# Shaping a minibinder for RNA 2',3'-cyclic phosphodiesterase

Our target was RNA 2',3'-cyclic phosphodiesterase from Phycisphaerae bacterium.

Target sequence: MRLFAAIELDTGVTDRLLRLQRELNLPSAAVRWISAAQMHLTLKFLGEVADGEVDDVCAALKLAADATPAFEVDVTGVGCFPPGGPVRIIWAGLSEPTGALVACQQRCDEALAETGFKPETRAFTPHLTIGRVRDSSASAAIRAAVSRVRAFEGGRQGVDEIVLFESLLKREGATYVALCRCPLATERG

Starting binder: SEKEKLEKEFKKFLERIGGELSEEAKIGLEVIAKELLEYDEEFRKILKEFLEKAKGLNAKEAKKLLKEIFDKNKDLVKDNEELREAYQSFIDN

Here is the predicted structure of the unmutated complex.
Amino acid sequence: MRLFAAIELDTGVTDRLLRLQRELNLPSAAVRWISAAQMHLTLKFLGEVADGEVDDVCAALKLAADATPAFEVDVTGVGCFPPGGPVRIIWAGLSEPTGALVACQQRCDEALAETGFKPETRAFTPHLTIGRVRDSSASAAIRAAVSRVRAFEGGRQGVDEIVLFESLLKREGATYVALCRCPLATERG
Amino acid sequence: SEKEKLEKEFKKFLERIGGELSEEAKIGLEVIAKELLEYDEEFRKILKEFLEKAKGLNAKEAKKLLKEIFDKNKDLVKDNEELREAYQSFIDN
């Protein structure tokens, strides 16, 4: 099974991201827009996992979640990757100044390493992909459009669980099925 | 056009090795080609290099070749989740 761990977005946030895509007003010939169903914040890609190992993955994620108090993330800003040169993706930004989001990702990575999954070596750069650029010759127009909406506010996303998703690859694209939901710790009273 | 030429070459390649592939690996390879053709010249170059060098290769050798090409282009392909998933499906199945 192809698996990944992610934070699922509230419908209020995804609705605002869909509105942002429309406000950018870039032609579909230049940009492939990400659907609401495909919008998520990935914490860890696991790749191919044997069916018999899925319960161990869920247990590892539950341990990471139990160690992580629930928190909030502000969805704010719009940008491009790479920051210079031909644009490849358009993203909405995330702001979480306490470090809870980074710690959450790190705990997932560490817990999964103890079950045999290779630690991620890339820096965690949290963002929400909203479009993939079909034609990078439109990069100047894309950057101009992004600059006009750079101060985008997508609202506050509560983070109270980690979700393990299966990715089902079809010729039309990937669809995602939640296999387990791992509630984050509540604040002690 | 270059896209139409690459689509034709891809179909011939898939017909040649498709009997050596599981259905999951076939879907992976088809999505890889679709994604590499979806975007600009730098992505199409990956598919072109693969198809040119994969002539005469069996499925195992083609997987090894694609692995080498994706490693060489990791900065370009790293942020495309659908391309990454299709790659893993082809390589691992």

All structures and binding effects here are computed estimates that would need testing in the laboratory.

## 1. Positions 79, 80 and 88

We began with Asp79Gln + Asn80Glu + Gln88Asn, which the calculation strongly disfavored. Loop residues Asp79 and Asn80 had lain by the target's Arg132, while Gln88 on helix 5 grazed its Arg2. The variant had no reliable placement, leaving the cause unclear, and the starting design remained our template.

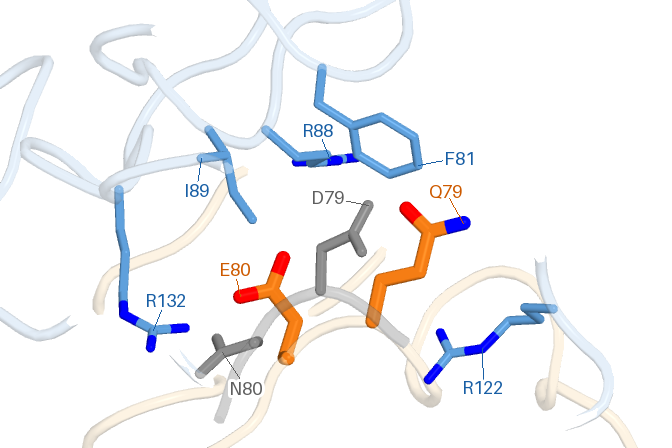
Asp79Gln + Asn80Glu near target Ile89 and Arg132, with old side chains gray, new ones orange and target residues blue. Here and below, any dashes link polar atoms that lie close in one sampled model; a bond that most other predictions lack is treated as absent in the text.

## 2. Positions 42, 66 and 80

With Glu42Ala + Leu66Ile + Asn80Phe, the modelled interaction got much stronger, giving a new template. Asn80 had met only the target's Arg132, whereas phenylalanine also reached its Arg88 and Ile89. An aromatic ring can lie against arginine's flat guanidinium group, which plausibly helped, although no replacement was tested alone. Ala42 on helix 3 gave up a salt bridge to target Arg88, and position 66 on helix 4 stayed off the interface.

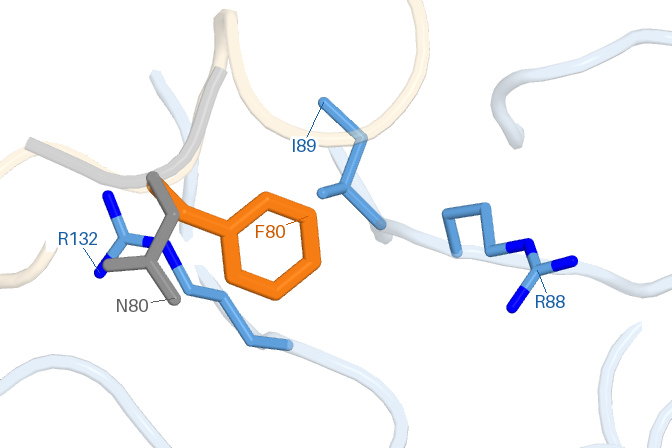
Asn80Phe beside target Arg88, Ile89 and Arg132.

## 3. Positions 42 and 79

Ala42Glu + Asp79Met was predicted to be very harmful, so the template stood. Glutamate merely restored the original residue, which cast suspicion on methionine. Asp79 had rested against the target's Ile89 and hydrogen-bonded to its His127, a bond methionine would replace poorly. No trustworthy complex emerged to check this.

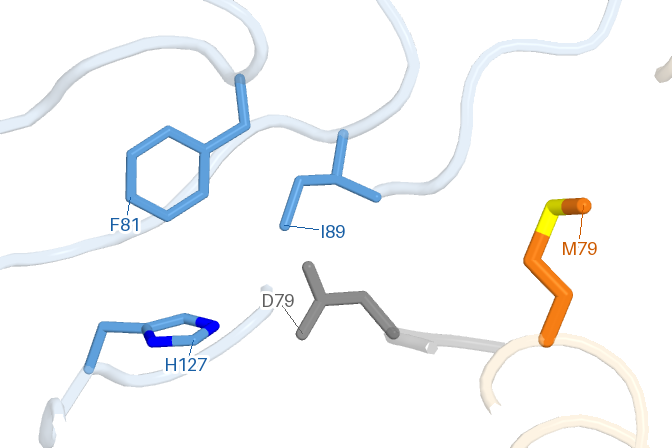
Asp79Met, overlaid on the template's pose, near target Phe81, Ile89 and His127.

## 4. Positions 38 and 76

Next came Glu38Ile + Leu76Glu, expected to reduce affinity sharply and set aside. On helix 2, Ile38 still touched the target's Arg32 but lost the salt bridge to Arg134. On helix 4, Glu76 abandoned leucine's contact with target Arg88. Notice that putting an acid near an arginine did not guarantee a salt bridge.

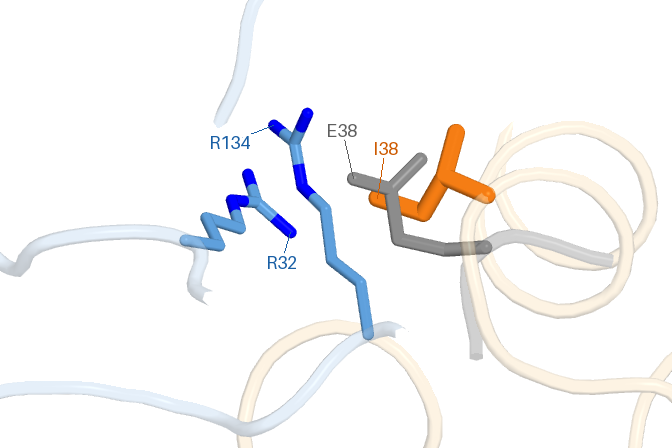
Glu38Ile with target Arg32 and Arg134.

## 5. Positions 79 and 93

The calculation heavily disfavored Asp79His + Asn93Val, and we kept the template. No dependable binding mode appeared. Terminal Asn93 had only brushed the target's Arg2 and Glu48, so the likelier problem was exchanging the small, hydrogen-bonded Asp79 for a bulkier ring.

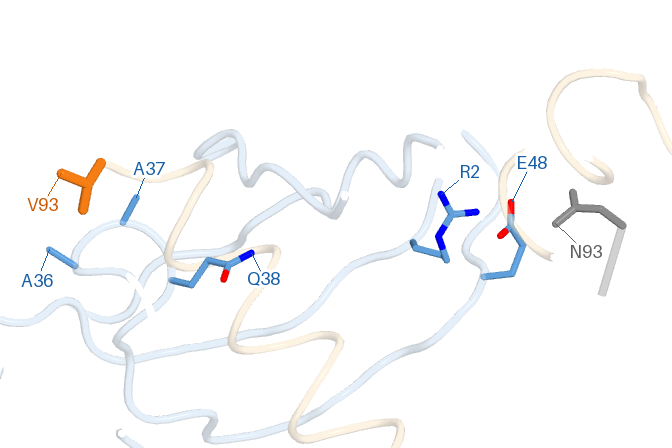
Asn93Val, overlaid on the template's pose, near target Arg2 and Glu48.

## 6. Positions 24 and 82

Glu24Lys + Glu82Leu gave what was expected to be a stronger binder, and became the template. Position 24 on helix 2, previously without a lasting contact, now formed a salt bridge with the target's Glu48. Leu82 on helix 5 settled against target Gly173, surrendering glutamate's salt bridge to Arg32 and hydrogen bond to the Ala174 backbone. The new charge pair, the nonpolar contact or both may have outweighed those losses.

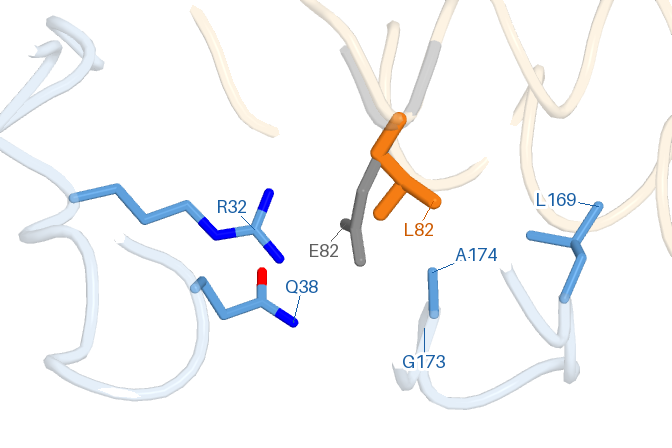
Glu82Leu among target Arg32, Leu169, Gly173 and Ala174.

## 7. Positions 30, 35 and 93

Glu30Tyr + Glu35Gln + Asn93Ala was expected to cut affinity greatly and was dropped. The helix 2 glutamates had formed salt bridges, Glu30 with the target's Arg171 and Glu35 with its Arg32, while Asn93 was peripheral. The variant could not be placed with confidence, plausibly because those charges were gone.

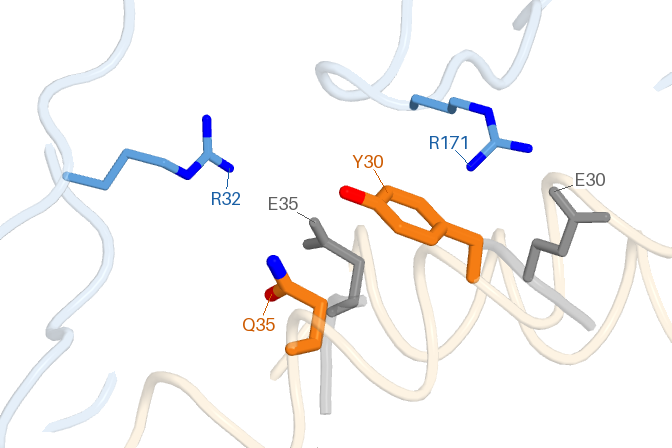
Glu30Tyr + Glu35Gln with target Arg32 and Arg171.

## 8. Positions 35 and 86

For Glu35Ala + Ala86Arg, the prediction was a far weaker binder, leaving the template unchanged. Again the acid facing target Arg32 was removed. On helix 5, a small alanine just reaching target Leu169 became long and positive, perhaps unwelcome on an arginine-rich surface. Without a credible complex, neither explanation could be checked.

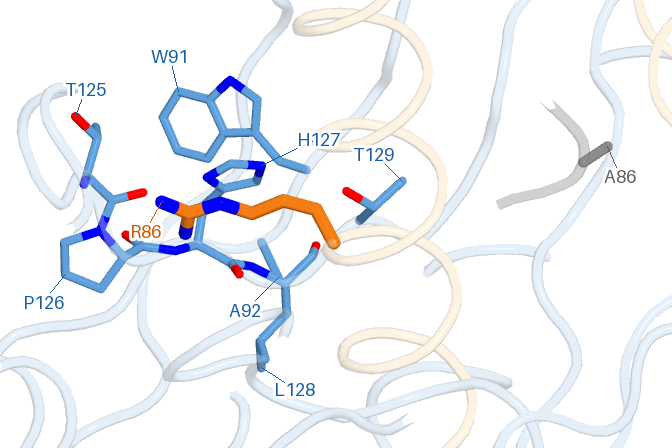
Ala86Arg, overlaid on the template's pose, near target Trp91, His127 and Thr129.

## 9. Positions 40 and 85

Asp40Glu + Glu85Lys was also predicted to be very harmful and went no further. Loop residue Asp40 had bonded to the target's Arg88, Ser136 and Arg134 backbone, and Glu85 on helix 5 to its Ser167. One acid grew longer and the other reversed charge; the resulting arrangement was too uncertain to interpret.

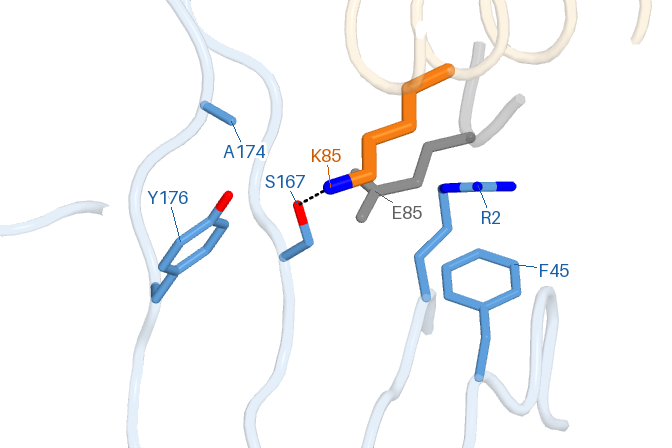
Glu85Lys near target Arg2, Ser167 and Tyr176.

## 10. Positions 40 and 93

Under Asp40Glu + Asn93Val, the modelled interaction got much weaker, and we retained the template. Glu40 kept the backbone hydrogen bond to target Arg134 but lost both the Arg88 salt bridge and the Ser136 hydrogen bond. Val93 lost only a marginal contact. The charge was unchanged, so side-chain length at position 40 probably mattered.

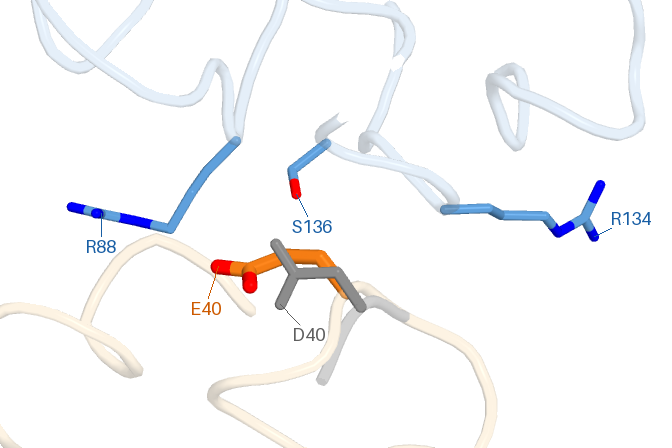
Asp40Glu with target Arg88, Arg134 and Ser136.

## 11. Positions 78 and 84

Lys78Phe + Arg84Gln was predicted to be helpful and was carried forward as the template. Both old side chains had put positive charge near the target's Arg122. Now Phe78 in the loop lay against that arginine, while Gln84 on helix 5 made no persistent contact. The binder's Asp75 gained a salt bridge to Arg122, and its Asp79 a hydrogen bond to target Thr129. Less repulsion and better packing could each have contributed.

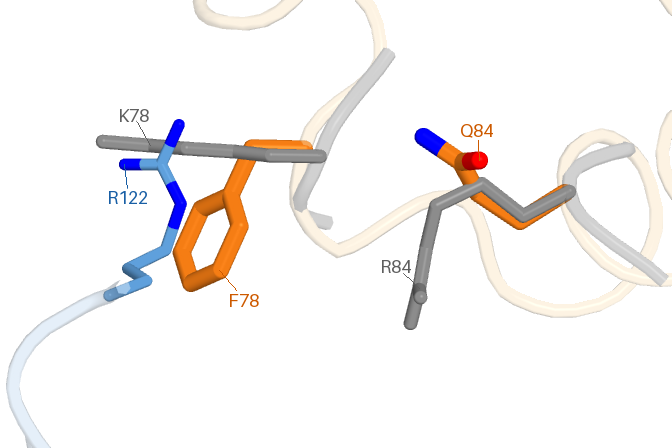
Lys78Phe + Arg84Gln around target Arg122.

## 12. Positions 30, 38 and 39

The calculation went strongly against Glu30Gly + Glu38Ile + Tyr39Leu, so the template stayed. This step removed the acids paired with target Arg171 and Arg134, along with a loop tyrosine that hydrogen-bonded to target Arg32 and lay across Arg132, Val133 and Arg134. Glycine may also have loosened helix 2. No convincing complex remained to separate these effects.

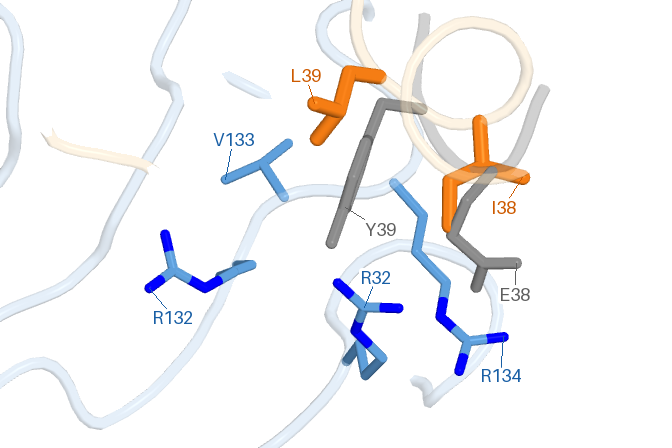
Tyr39Leu + Glu38Ile near target Arg32, Arg132, Val133 and Arg134.

## 13. Positions 78, 79 and 93

Phe78Gln + Asp79Met + Asn93Tyr was expected to reduce affinity greatly and was not kept. Gln78 scarcely reached the target's Arg122, and the binder's Asp75 lost its salt bridge there. Met79 turned toward target Phe81 and Arg88, forfeiting hydrogen bonds to His127, Thr129 and Arg132, while Tyr93 found no partner. The new packing apparently could not make up for those losses.

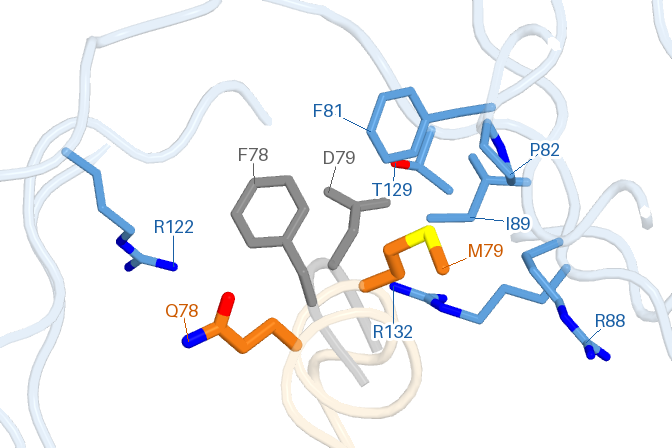
Asp79Met + Phe78Gln near target Phe81, Arg88, Arg122 and Thr129.

## 14. Positions 27 and 31

On helix 2, Ile27Tyr + Val31Gln made the modelled interaction far weaker and was discarded. Both nonpolar residues had leaned on the target's Leu169 and Arg171. Their replacements still met Leu169, and Tyr27 added hydrogen bonds to the backbone of target Lys170 and Arg171. However, packing against Arg171 vanished, as did its salt bridges with the binder's Glu23 and Glu30, probably the greater cost.

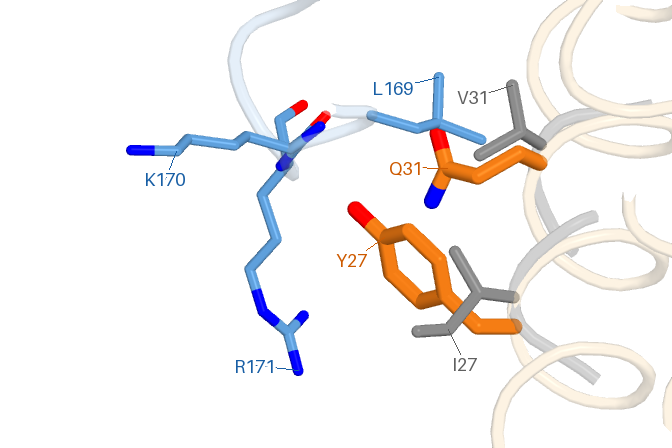
Ile27Tyr + Val31Gln against target Leu169, Lys170 and Arg171.

## 15. Positions 43 and 89

Phe43Ile + Ser89Thr was expected to be a weaker binder, so the template held. Ile43 on helix 3 still touched the target's Arg88, and Thr89 on helix 5 met its Leu169 more fully. But the binder's Phe80 lost contact with Arg88, and its Asp40 neared the like-charged target Asp135. These indirect shifts may explain the decline.

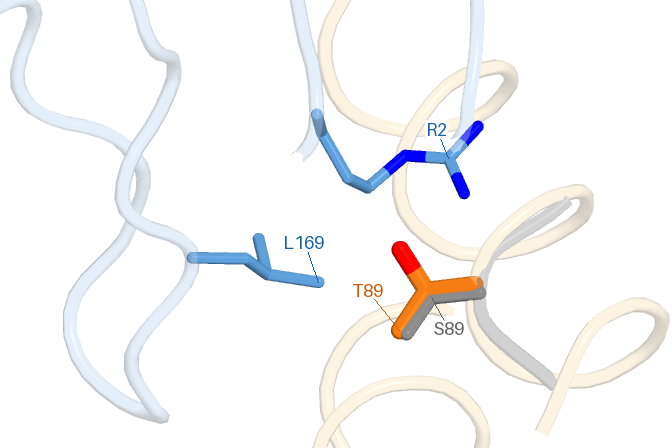
Ser89Thr beside target Arg2 and Leu169.

## 16. Positions 38, 76 and 82

Glu38Asn + Leu76Pro + Leu82Asn was strongly disfavored by the calculation and left behind. It removed the acid facing target Arg134 and the leucines against target Arg88 and Gly173, while proline may have distorted helix 4. With no reliable structure, the causes stayed entangled.

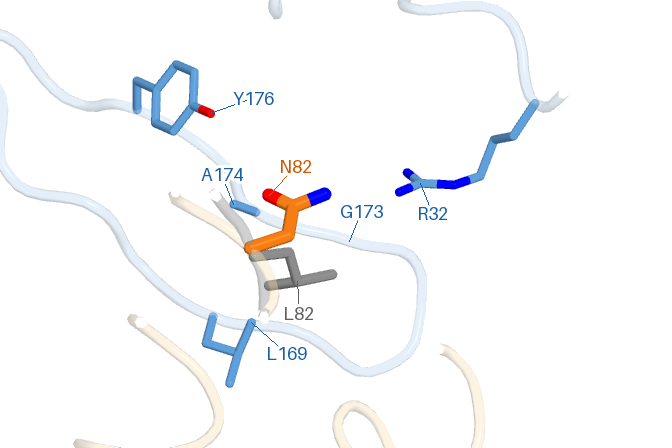
Leu82Asn near target Leu169, Gly173 and Ala174.

## 17. Positions 43 and 79

Phe43Met + Asp79Ser was predicted to be very harmful and was not adopted. Methionine removed the ring against target Arg88, and serine may have lacked the reach and charge to hold target His127 and Thr129. The variant's position on the target was unresolved.

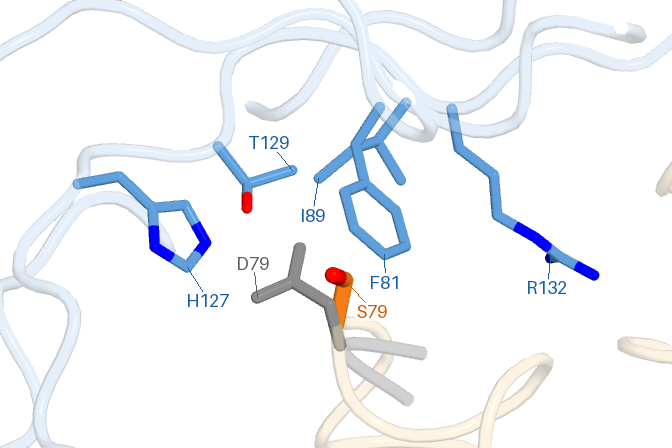
Asp79Ser near target Ile89, His127, Thr129 and Arg132.

## What this target wants

The best design was the template from step 11, carrying Glu24Lys + Glu42Ala + Leu66Ile + Lys78Phe + Asn80Phe + Glu82Leu + Arg84Gln. It had a confidently modelled interface and was expected to be a much stronger binder than the starting design.

Final binder: SEKEKLEKEFKKFLERIGGELSEKAKIGLEVIAKELLEYDEAFRKILKEFLEKAKGLNAKEAKKLIKEIFDKNKDLVFDFELLQEAYQSFIDN

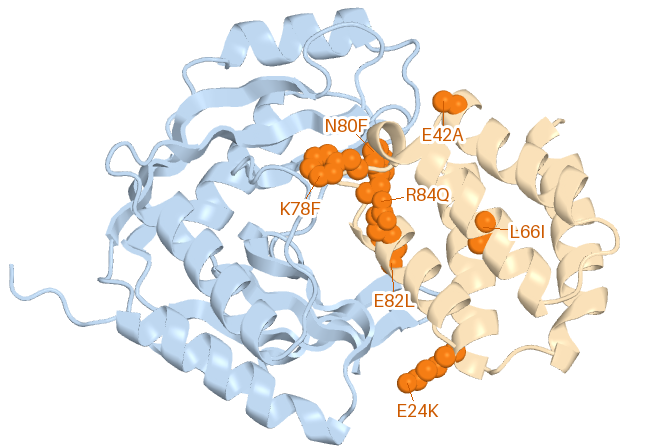
The final complex, with target pale blue, binder pale orange and changed side chains as orange spheres.

The predictions favored meeting the target's arginines with both acids and rings. The binder's Glu23 and Glu30 paired with target Arg171, Glu35 with Arg32, Glu38 with Arg134, Asp40 with Arg88 and Asp75 with Arg122. Aromatic side chains suited binder positions 39, 43, 78 and 80, and aliphatic ones 27, 31, 76 and 82. The binder's Lys24 answered the target's acidic Glu48.

Aspartate appeared especially valuable at binder positions 40 and 79, since every variant replacing either was strongly disfavored. The calculations also argued against positive charge near target Arg122, stripping acids from the arginine-facing side of helix 2, and larger polar residues at binder positions 27 and 31. Because replacements always came in groups, each preference remains an inference.